User: The target is a quinol monooxygenase from Larsenimonas, possibly just one domain of it: MSITVIATIEAEEAHEKTVEKALRDVVSPSRDDAGCEMYVLSRDEDNSSLFVMLERWKDRSALKAHEQTPHYKTLMSTLKGKLVSVDIQVLDVLI

The starting design is a 92-residue minibinder: SENVERRFIPFFGDNFVVFRVVGGKLEVYLEIEKDLEELRKRMKKLLEGKNYESFKKRVKRSLGLSDEELEEALEQLKKLFEEVEEEAEEEQ

This is the structural model for those sequences.
């Protein structure tokens, strides 16, 4: 069953440019990961430190494999110490 | 479908706390511990500061919690903080 992932990422103000670059850099290789159906980075219109990654995966296994890739691990390493918070929702696709 | 998962992960420097709901089960735990005094200071600032009400609203919304489930999550967070304070005192 396809799943939707909504990751809301709030950067510390001092690090927003670094966080944005790291998020931008992960998009292209993530779109190439097996089972990736959508991987779209957005930023809040009013809060420049608030980002949303909207993802769709073939199944939960594809998502788990994505989390083990070098580009995902590089993202996590770069974001360390630079975030206020992360929200993650993993949802079933109904339609 | 029954495996819907929600996580909210506040960061306290290099440390973070995970609030997680999977299959209706709520868990609150410390994922990484790396500068215990920094963790203690930031958690204290949150729990005693002006941003605590906003933080509670984010936890509730992010995890889809009832008022009762939110209180349980916050009690688990406070318990984690007590453990952090005890450990920090031992290192001093």
């Amino acid at each position: 069953m396809s799943i939707t992932v909504i990751a809301t990422i709030e950067a510390e103000e001092a690090h927003e440019k670094t966080v944005e670059k790291a998020l931008r850099d992960v998009v292209s290789p993530s779109r190439d990961d097996a089972g990736c159906e959508m991987y779209v980075l957005s930023r809040d219109e009013d809060n420049s430190s608030l980002f949303v990654m909207l993802e769709r995966w073939k199944d939960r296994s594809a998502l788990k494999a994505h989390e083990q890739t070098p580009h995902y691990k590089t993202l996590m390493s770069t974001l360390k110490g630079k975030l206020v918070s992360v929200d993650i929702q993993v949802l079933d696709v109904l339609i | 479908s029954e495996n819907v998962e929600r996580r909210f992960i506040p960061f306290f420097g290099d440390n973070f706390v995970v609030f997680r709901v999977v299959g209706g089960k709520l868990e609150v735990y410390l994922e990484i511990e790396k500068d215990l005094e920094e963790l203690r200071k930031r958690m204290k600032k949150l729990l005693e500061g002006k941003n605590y009400e906003s933080f509670k609203k984010r936890v509730k919304r992010s995890l889809g919690l009832s008022d009762e489930e939110l209180e349980e999550a916050l009690e688990q967070l406070k318990k984690l903080f007590e453990e952090v304070e005890e450990e920090a005192e031992e290192e001093q």

Where do they meet?

Expert: The binder's first strand pairs with a target strand, making backbone hydrogen bonds from E5, R7, I9 and F11 to target V90, I88, V86 and V84, respectively. From the binder's second helix, R58 reaches target E10, S85 and D87, and S62 also meets D87. Target R60 and K80 flank the site. All structures and binding effects here are computed estimates, untested by experiment.

User: What does F11→E/F81→M do to the binder?

Expert: F11 lies against target L83 through V86, while F81 has no steady contact. The modelled interface deteriorates, and the binder has no reliable placement. Putting a charge against largely nonpolar residues is a plausible cause, though the substitutions are not separated.

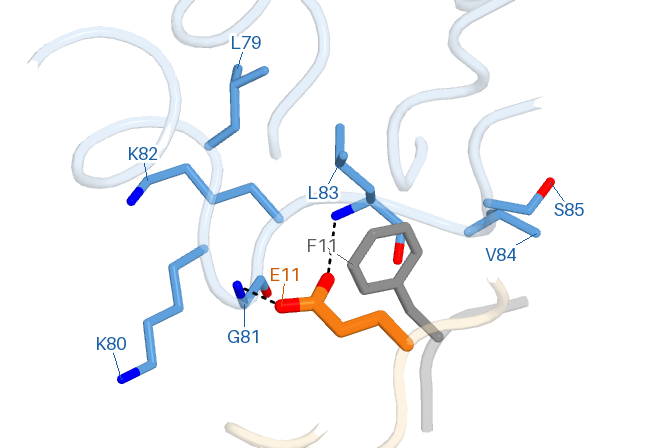
F11→E beside target L83, V84 and S85, with the old side chain gray, the new one orange and target residues blue. Throughout, dashed lines are the polar contacts of just the one model drawn; the description keeps to bonds found in a majority of the models.

User: And E2→D/N3→D/D14→E/K34→Y?

Expert: Among these loop residues, E2 makes no lasting contact, N3 has a backbone hydrogen bond with target R60, D14 grazes target K80 and G81, and K34 sits near the like-charged K80. This design is predicted to bind worse. Its position is uncertain, and no single substitution can be blamed.

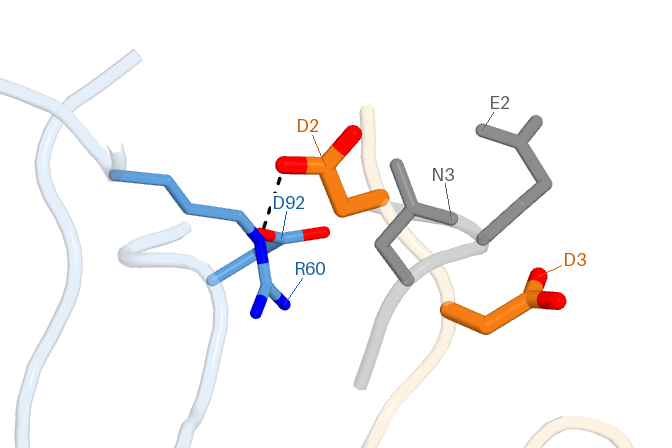
N3→D and E2→D with target R60 and D92.

User: What about E2→L/N3→L/V4→K/R42→H?

Expert: Besides E2 and N3, this replaces V4, which brushes target V90 through D92, and R42, lightly touching target E12. The result is a predicted loss, with no settled binding mode. Leucines may suit this exposed, polar end poorly.

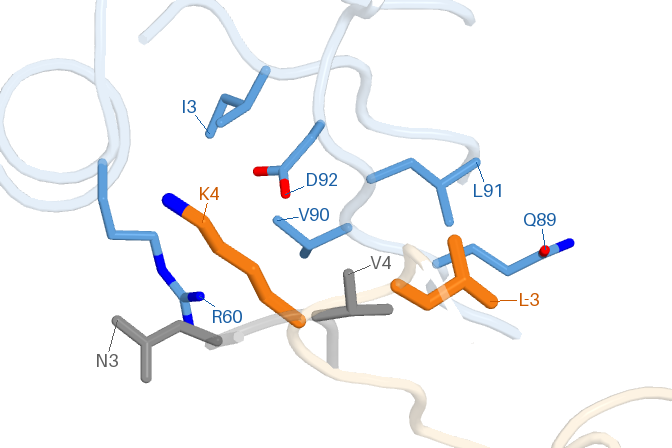
N3→L and V4→K overlaid on the parent's pose, near target R60, V90 and D92.

User: What happens with G13→H?

Expert: G13, in a loop, only skims target G81. The design is a poorer predicted binder and cannot be placed reliably. The loop may need glycine's flexibility or lack room for a ring.

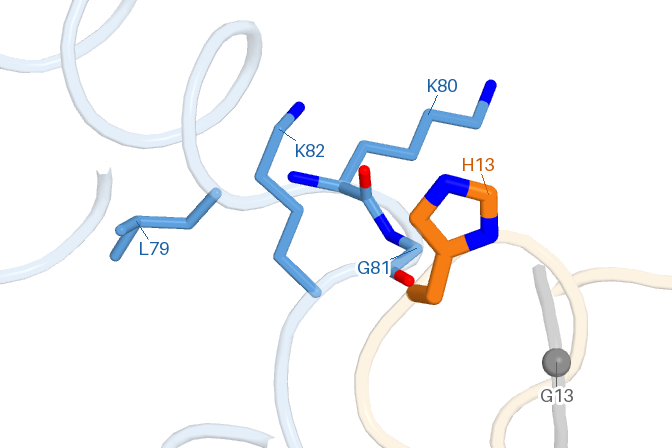
G13→H overlaid on the parent's pose, near target K80 and G81.

User: And D14→E alone?

Expert: D14 is at the fringe of target K80 and G81. The modelled interface improves greatly, making this the parent sequence, the one subsequent designs build on. E14 rests against K80, binder E33 gains a salt bridge to that lysine, and binder K34 no longer crowds it with like charge. The extra methylene probably provides useful reach.

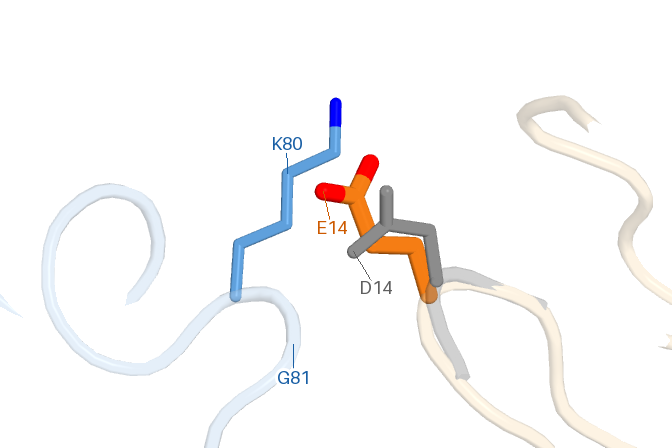
D14→E with target K80 and G81.

User: What does F11→Y do?

Expert: F11 covers target L83 through V86. Here the predicted loss is large. Y11 keeps the backbone bond to V84 but packs only against L83 and V86, so the hydroxyl may shift the ring in this sequence context.

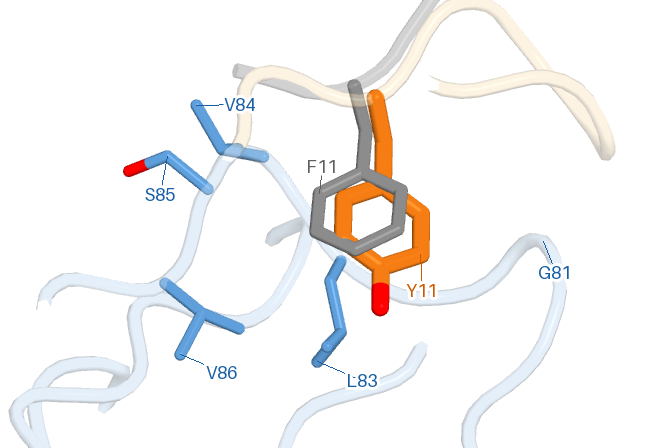
F11→Y with target L83 through V86.

User: How about N3→K/E5→V/F8→H/E14→S?

Expert: In the parent, N3 touches target I3, E5 bonds to target V90 and forms a salt bridge with R60, F8 covers target S85 and D87, and E14 meets target K80. The design is predicted to bind much worse, with no dependable pose. Removing acids near two positive target residues may contribute.

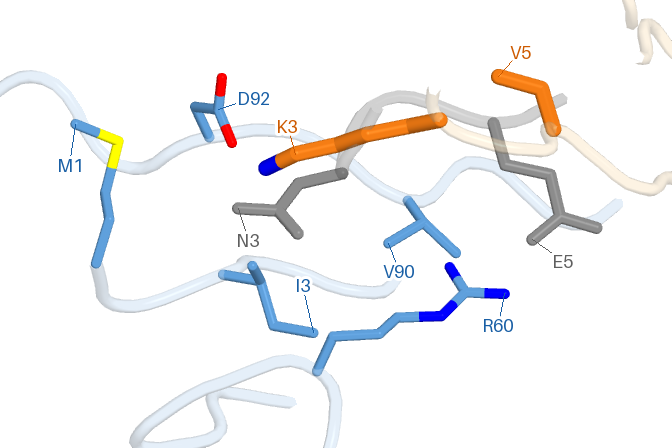
E5→V and N3→K overlaid on the parent's pose, near target I3, R60 and V90.

User: And L36→P/F81→Y/E86→K/E87→L?

Expert: None of these helix residues steadily touches the target. Predicted binding is essentially unchanged, and the parent stays. The replacements also make no lasting contact, which probably explains the tolerance.

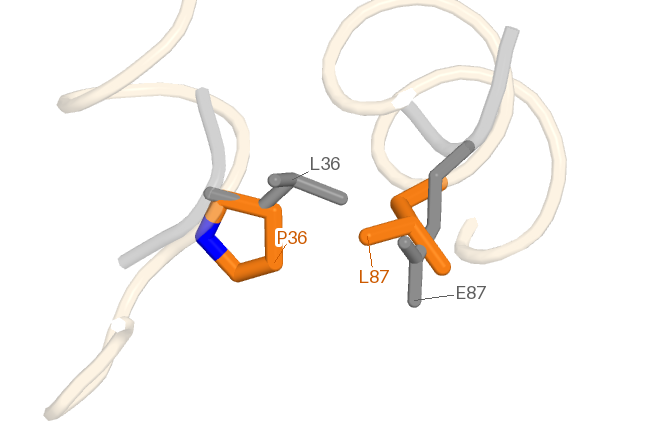
L36→P and E87→L, with no target residue close enough to draw.

User: What comes of V4→F/R7→S/E14→D/R58→F?

Expert: V4 brushes target V90 and D92. R7 pairs with target I88 and forms a salt bridge with target E67, E14 meets target K80, and R58 engages target E10 and S85. The modelled interface deteriorates sharply, leaving no clear docking position. Losing two salt-bridging arginines and shortening residue 14 could each matter.

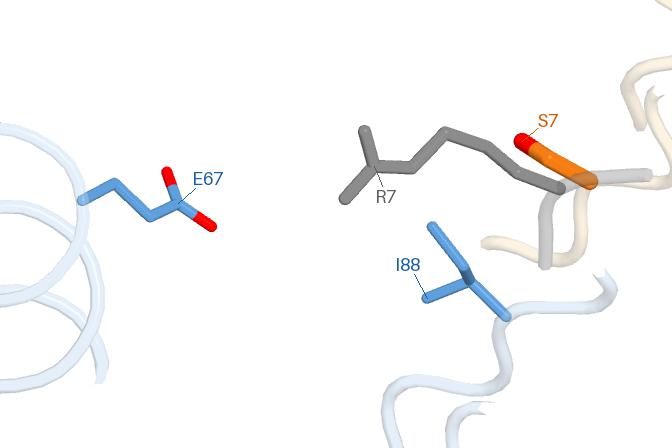
R7→S with target E67 and I88.

User: What about V4→D/F11→Y/R61→K/Q76→E?

Expert: V4 makes only glancing contact, F11 spans target L83 through V86, and R61 and Q76 have no steady partners. This is a better predicted binder and becomes the parent sequence. D4 packs against target L91 and hydrogen-bonds to the backbone of D92, despite their like charges. Y11 now retains all of F11's contacts, and binder I9 gains packing on target V86, although E5 loses its salt bridge to target R60. Since F11→Y alone was a predicted loss, its companions apparently compensate, perhaps through D4 anchoring the strand's end.

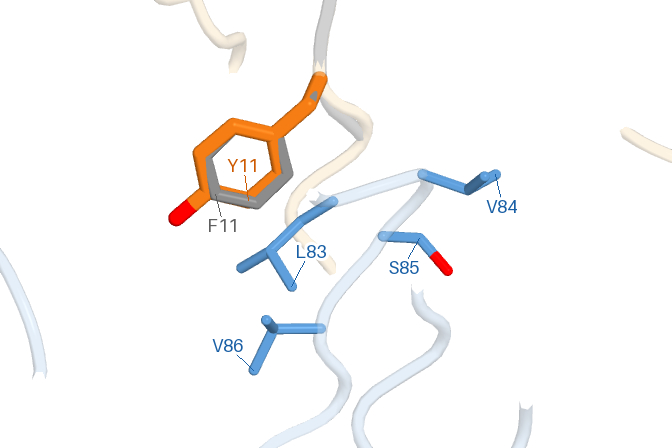
F11→Y with target L83, V84, S85 and V86.

User: And E33→Y/S62→E?

Expert: E33 forms a salt bridge with target K80, and S62 hydrogen-bonds to target D87. A large predicted loss follows, and the pose becomes uncertain. The pair removes a favorable charge and probably sets one acid against another.

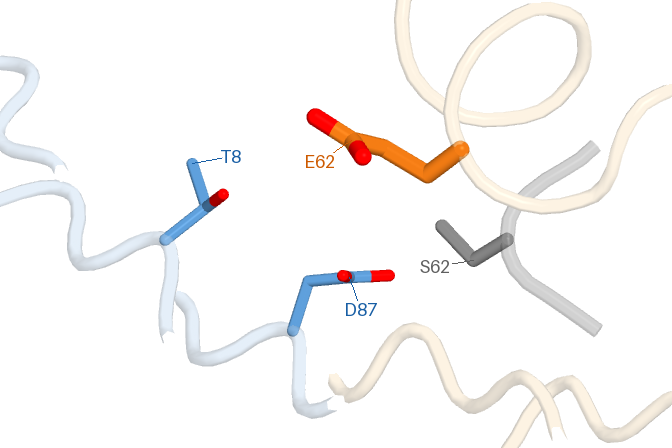
S62→E with target T8 and D87.

User: What does E72→K do?

Expert: E72, on the third helix, has no stable target contact. The modelled interface is about the same, so the parent is kept. K72 also finds no partner, suggesting that charge matters little here.

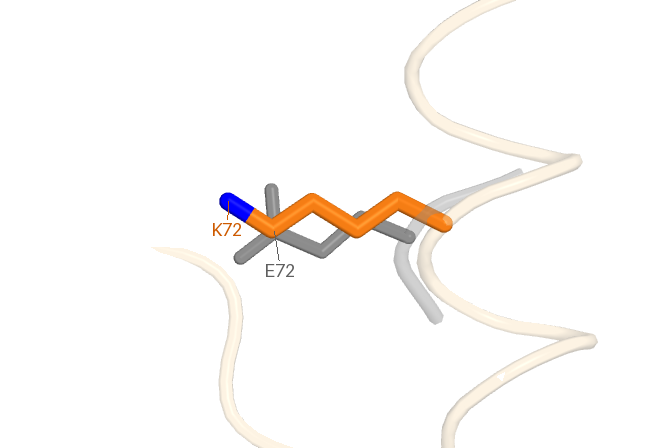
E72→K, with no target residue near enough to show.

User: How does D4→E/E14→M fare?

Expert: D4 engages target L91 and D92, while E14 has both packing and a salt bridge with target K80 in this parent. The design is predicted to bind far worse and lacks a trustworthy pose. Methionine cannot form that bridge, and a longer acid at position 4 may miss the backbone bond.

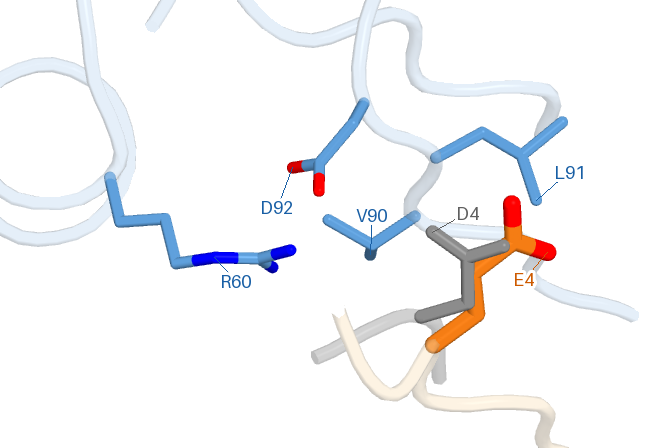
D4→E overlaid on the parent's pose, near target L91 and D92.

User: And Y11→I?

Expert: Y11 lies across target L83 through V86. The modelled interface deteriorates severely, with no well-defined arrangement. A branched aliphatic side chain probably cannot cover this patch as a flat ring can.

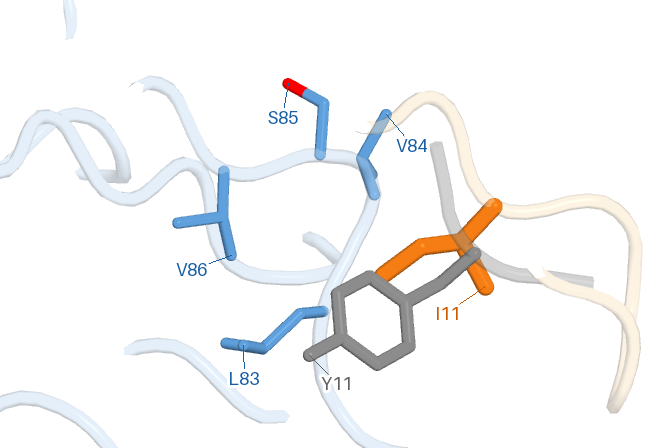
Y11→I with target L83 through V86.

User: What about R6→S/E33→V?

Expert: R6 packs against and hydrogen-bonds to target Q89, and E33 pairs with target K80. This is a much poorer predicted binder, with its placement unresolved. Serine likely lacks the reach and valine lacks the charge, but their effects cannot be separated.

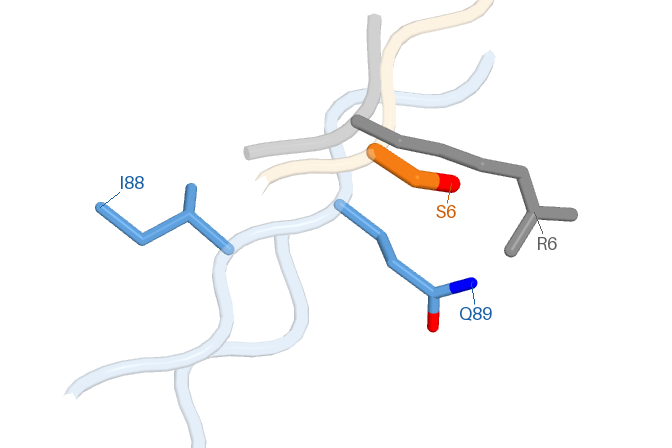
R6→S with target I88 and Q89.

User: What happens with P10→Q?

Expert: P10, in the pairing strand, just grazes target V84 and S85. The outcome is a predicted loss. Q10 adds a hydrogen bond to the V84 backbone, but binder R58 loses a salt bridge with target D87, possibly offsetting it.

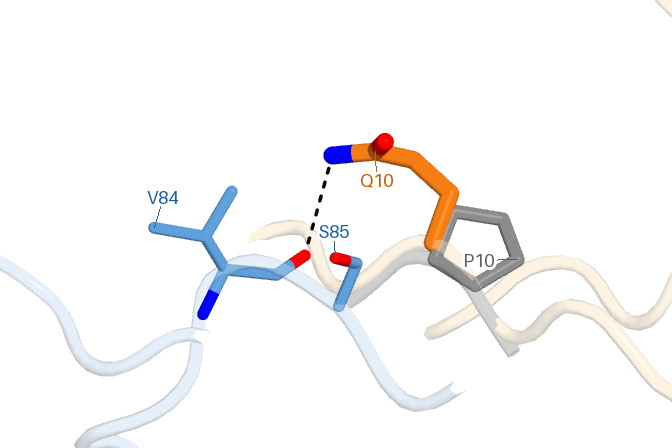
P10→Q with target V84 and S85.

User: And E5→L?

Expert: E5 makes a backbone hydrogen bond with target V90. The design is predicted to bind much worse, and no convincing pose emerges. Leucine could make the same backbone bond, so the acid's charge near target R60 may matter even without a steady salt bridge.

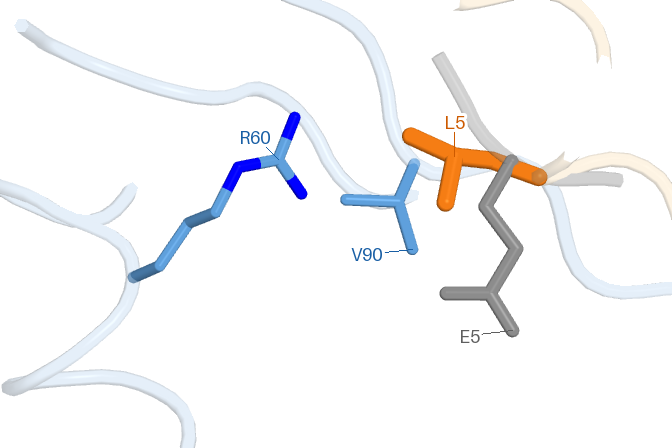
E5→L with target R60 and V90.

User: What about P10→Q/E27→T?

Expert: P10 lightly touches target V84 and S85, while E27, on the third strand, has no steady contact. The modelled interface improves, and both substitutions enter the parent sequence. Q10 again bonds to the V84 backbone, and R58 again loses target D87. E27→T is the only difference from P10→Q alone, yet T27 has no target partner, so the contacts do not explain the reversal.

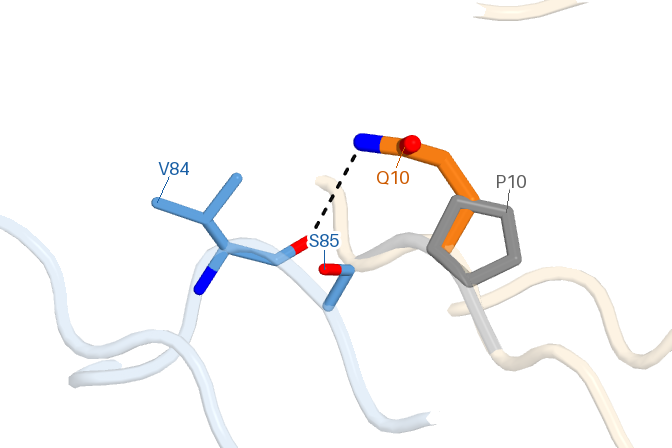
P10→Q beside target V84 and S85.

User: Which design is best overall?

Expert: That one, which carries V4→D/P10→Q/F11→Y/D14→E/E27→T/R61→K/Q76→E. It has a confidently modelled interface and is predicted to bind far better than the start.

Its sequence is: SENDERRFIQYFGENFVVFRVVGGKLTVYLEIEKDLEELRKRMKKLLEGKNYESFKKRVKKSLGLSDEELEEALEELKKLFEEVEEEAEEEQ

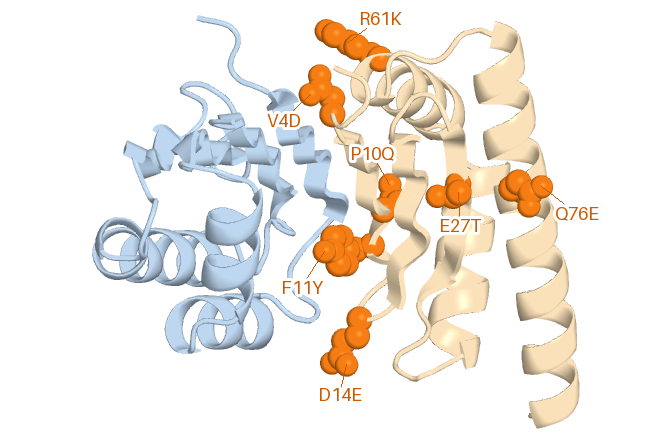
The whole final complex, with the target pale blue, the binder pale orange and side chains that differ from the start as orange spheres.

User: What does this target want from a binder?

Expert: The predictions favor a strand paired with target V84 through V90, using the backbone of binder positions 5, 7, 9 and 11. They favor an aromatic ring at 11 over target L83 through V86, with tyrosine's success depending on context, and glutamates at 5 and 14, near target R60 and K80. Glycine is preferred to histidine at 13.

Other preferences rest on combined substitutions and are less certain: D4 by target L91 and D92, R6 on target Q89, R7 along target I88, E33 near target K80, R58 toward target E10, and a small hydrogen-bonding side chain at 62 facing target D87. Q10 brings a predicted gain only alongside T27.

The models argue against nonpolar replacements for the interface acids, an aliphatic or acidic residue at 11, and probably an acid facing target D87. The third-helix positions 72, 86 and 87 appear tolerant, but their substitutions offer no predicted gain.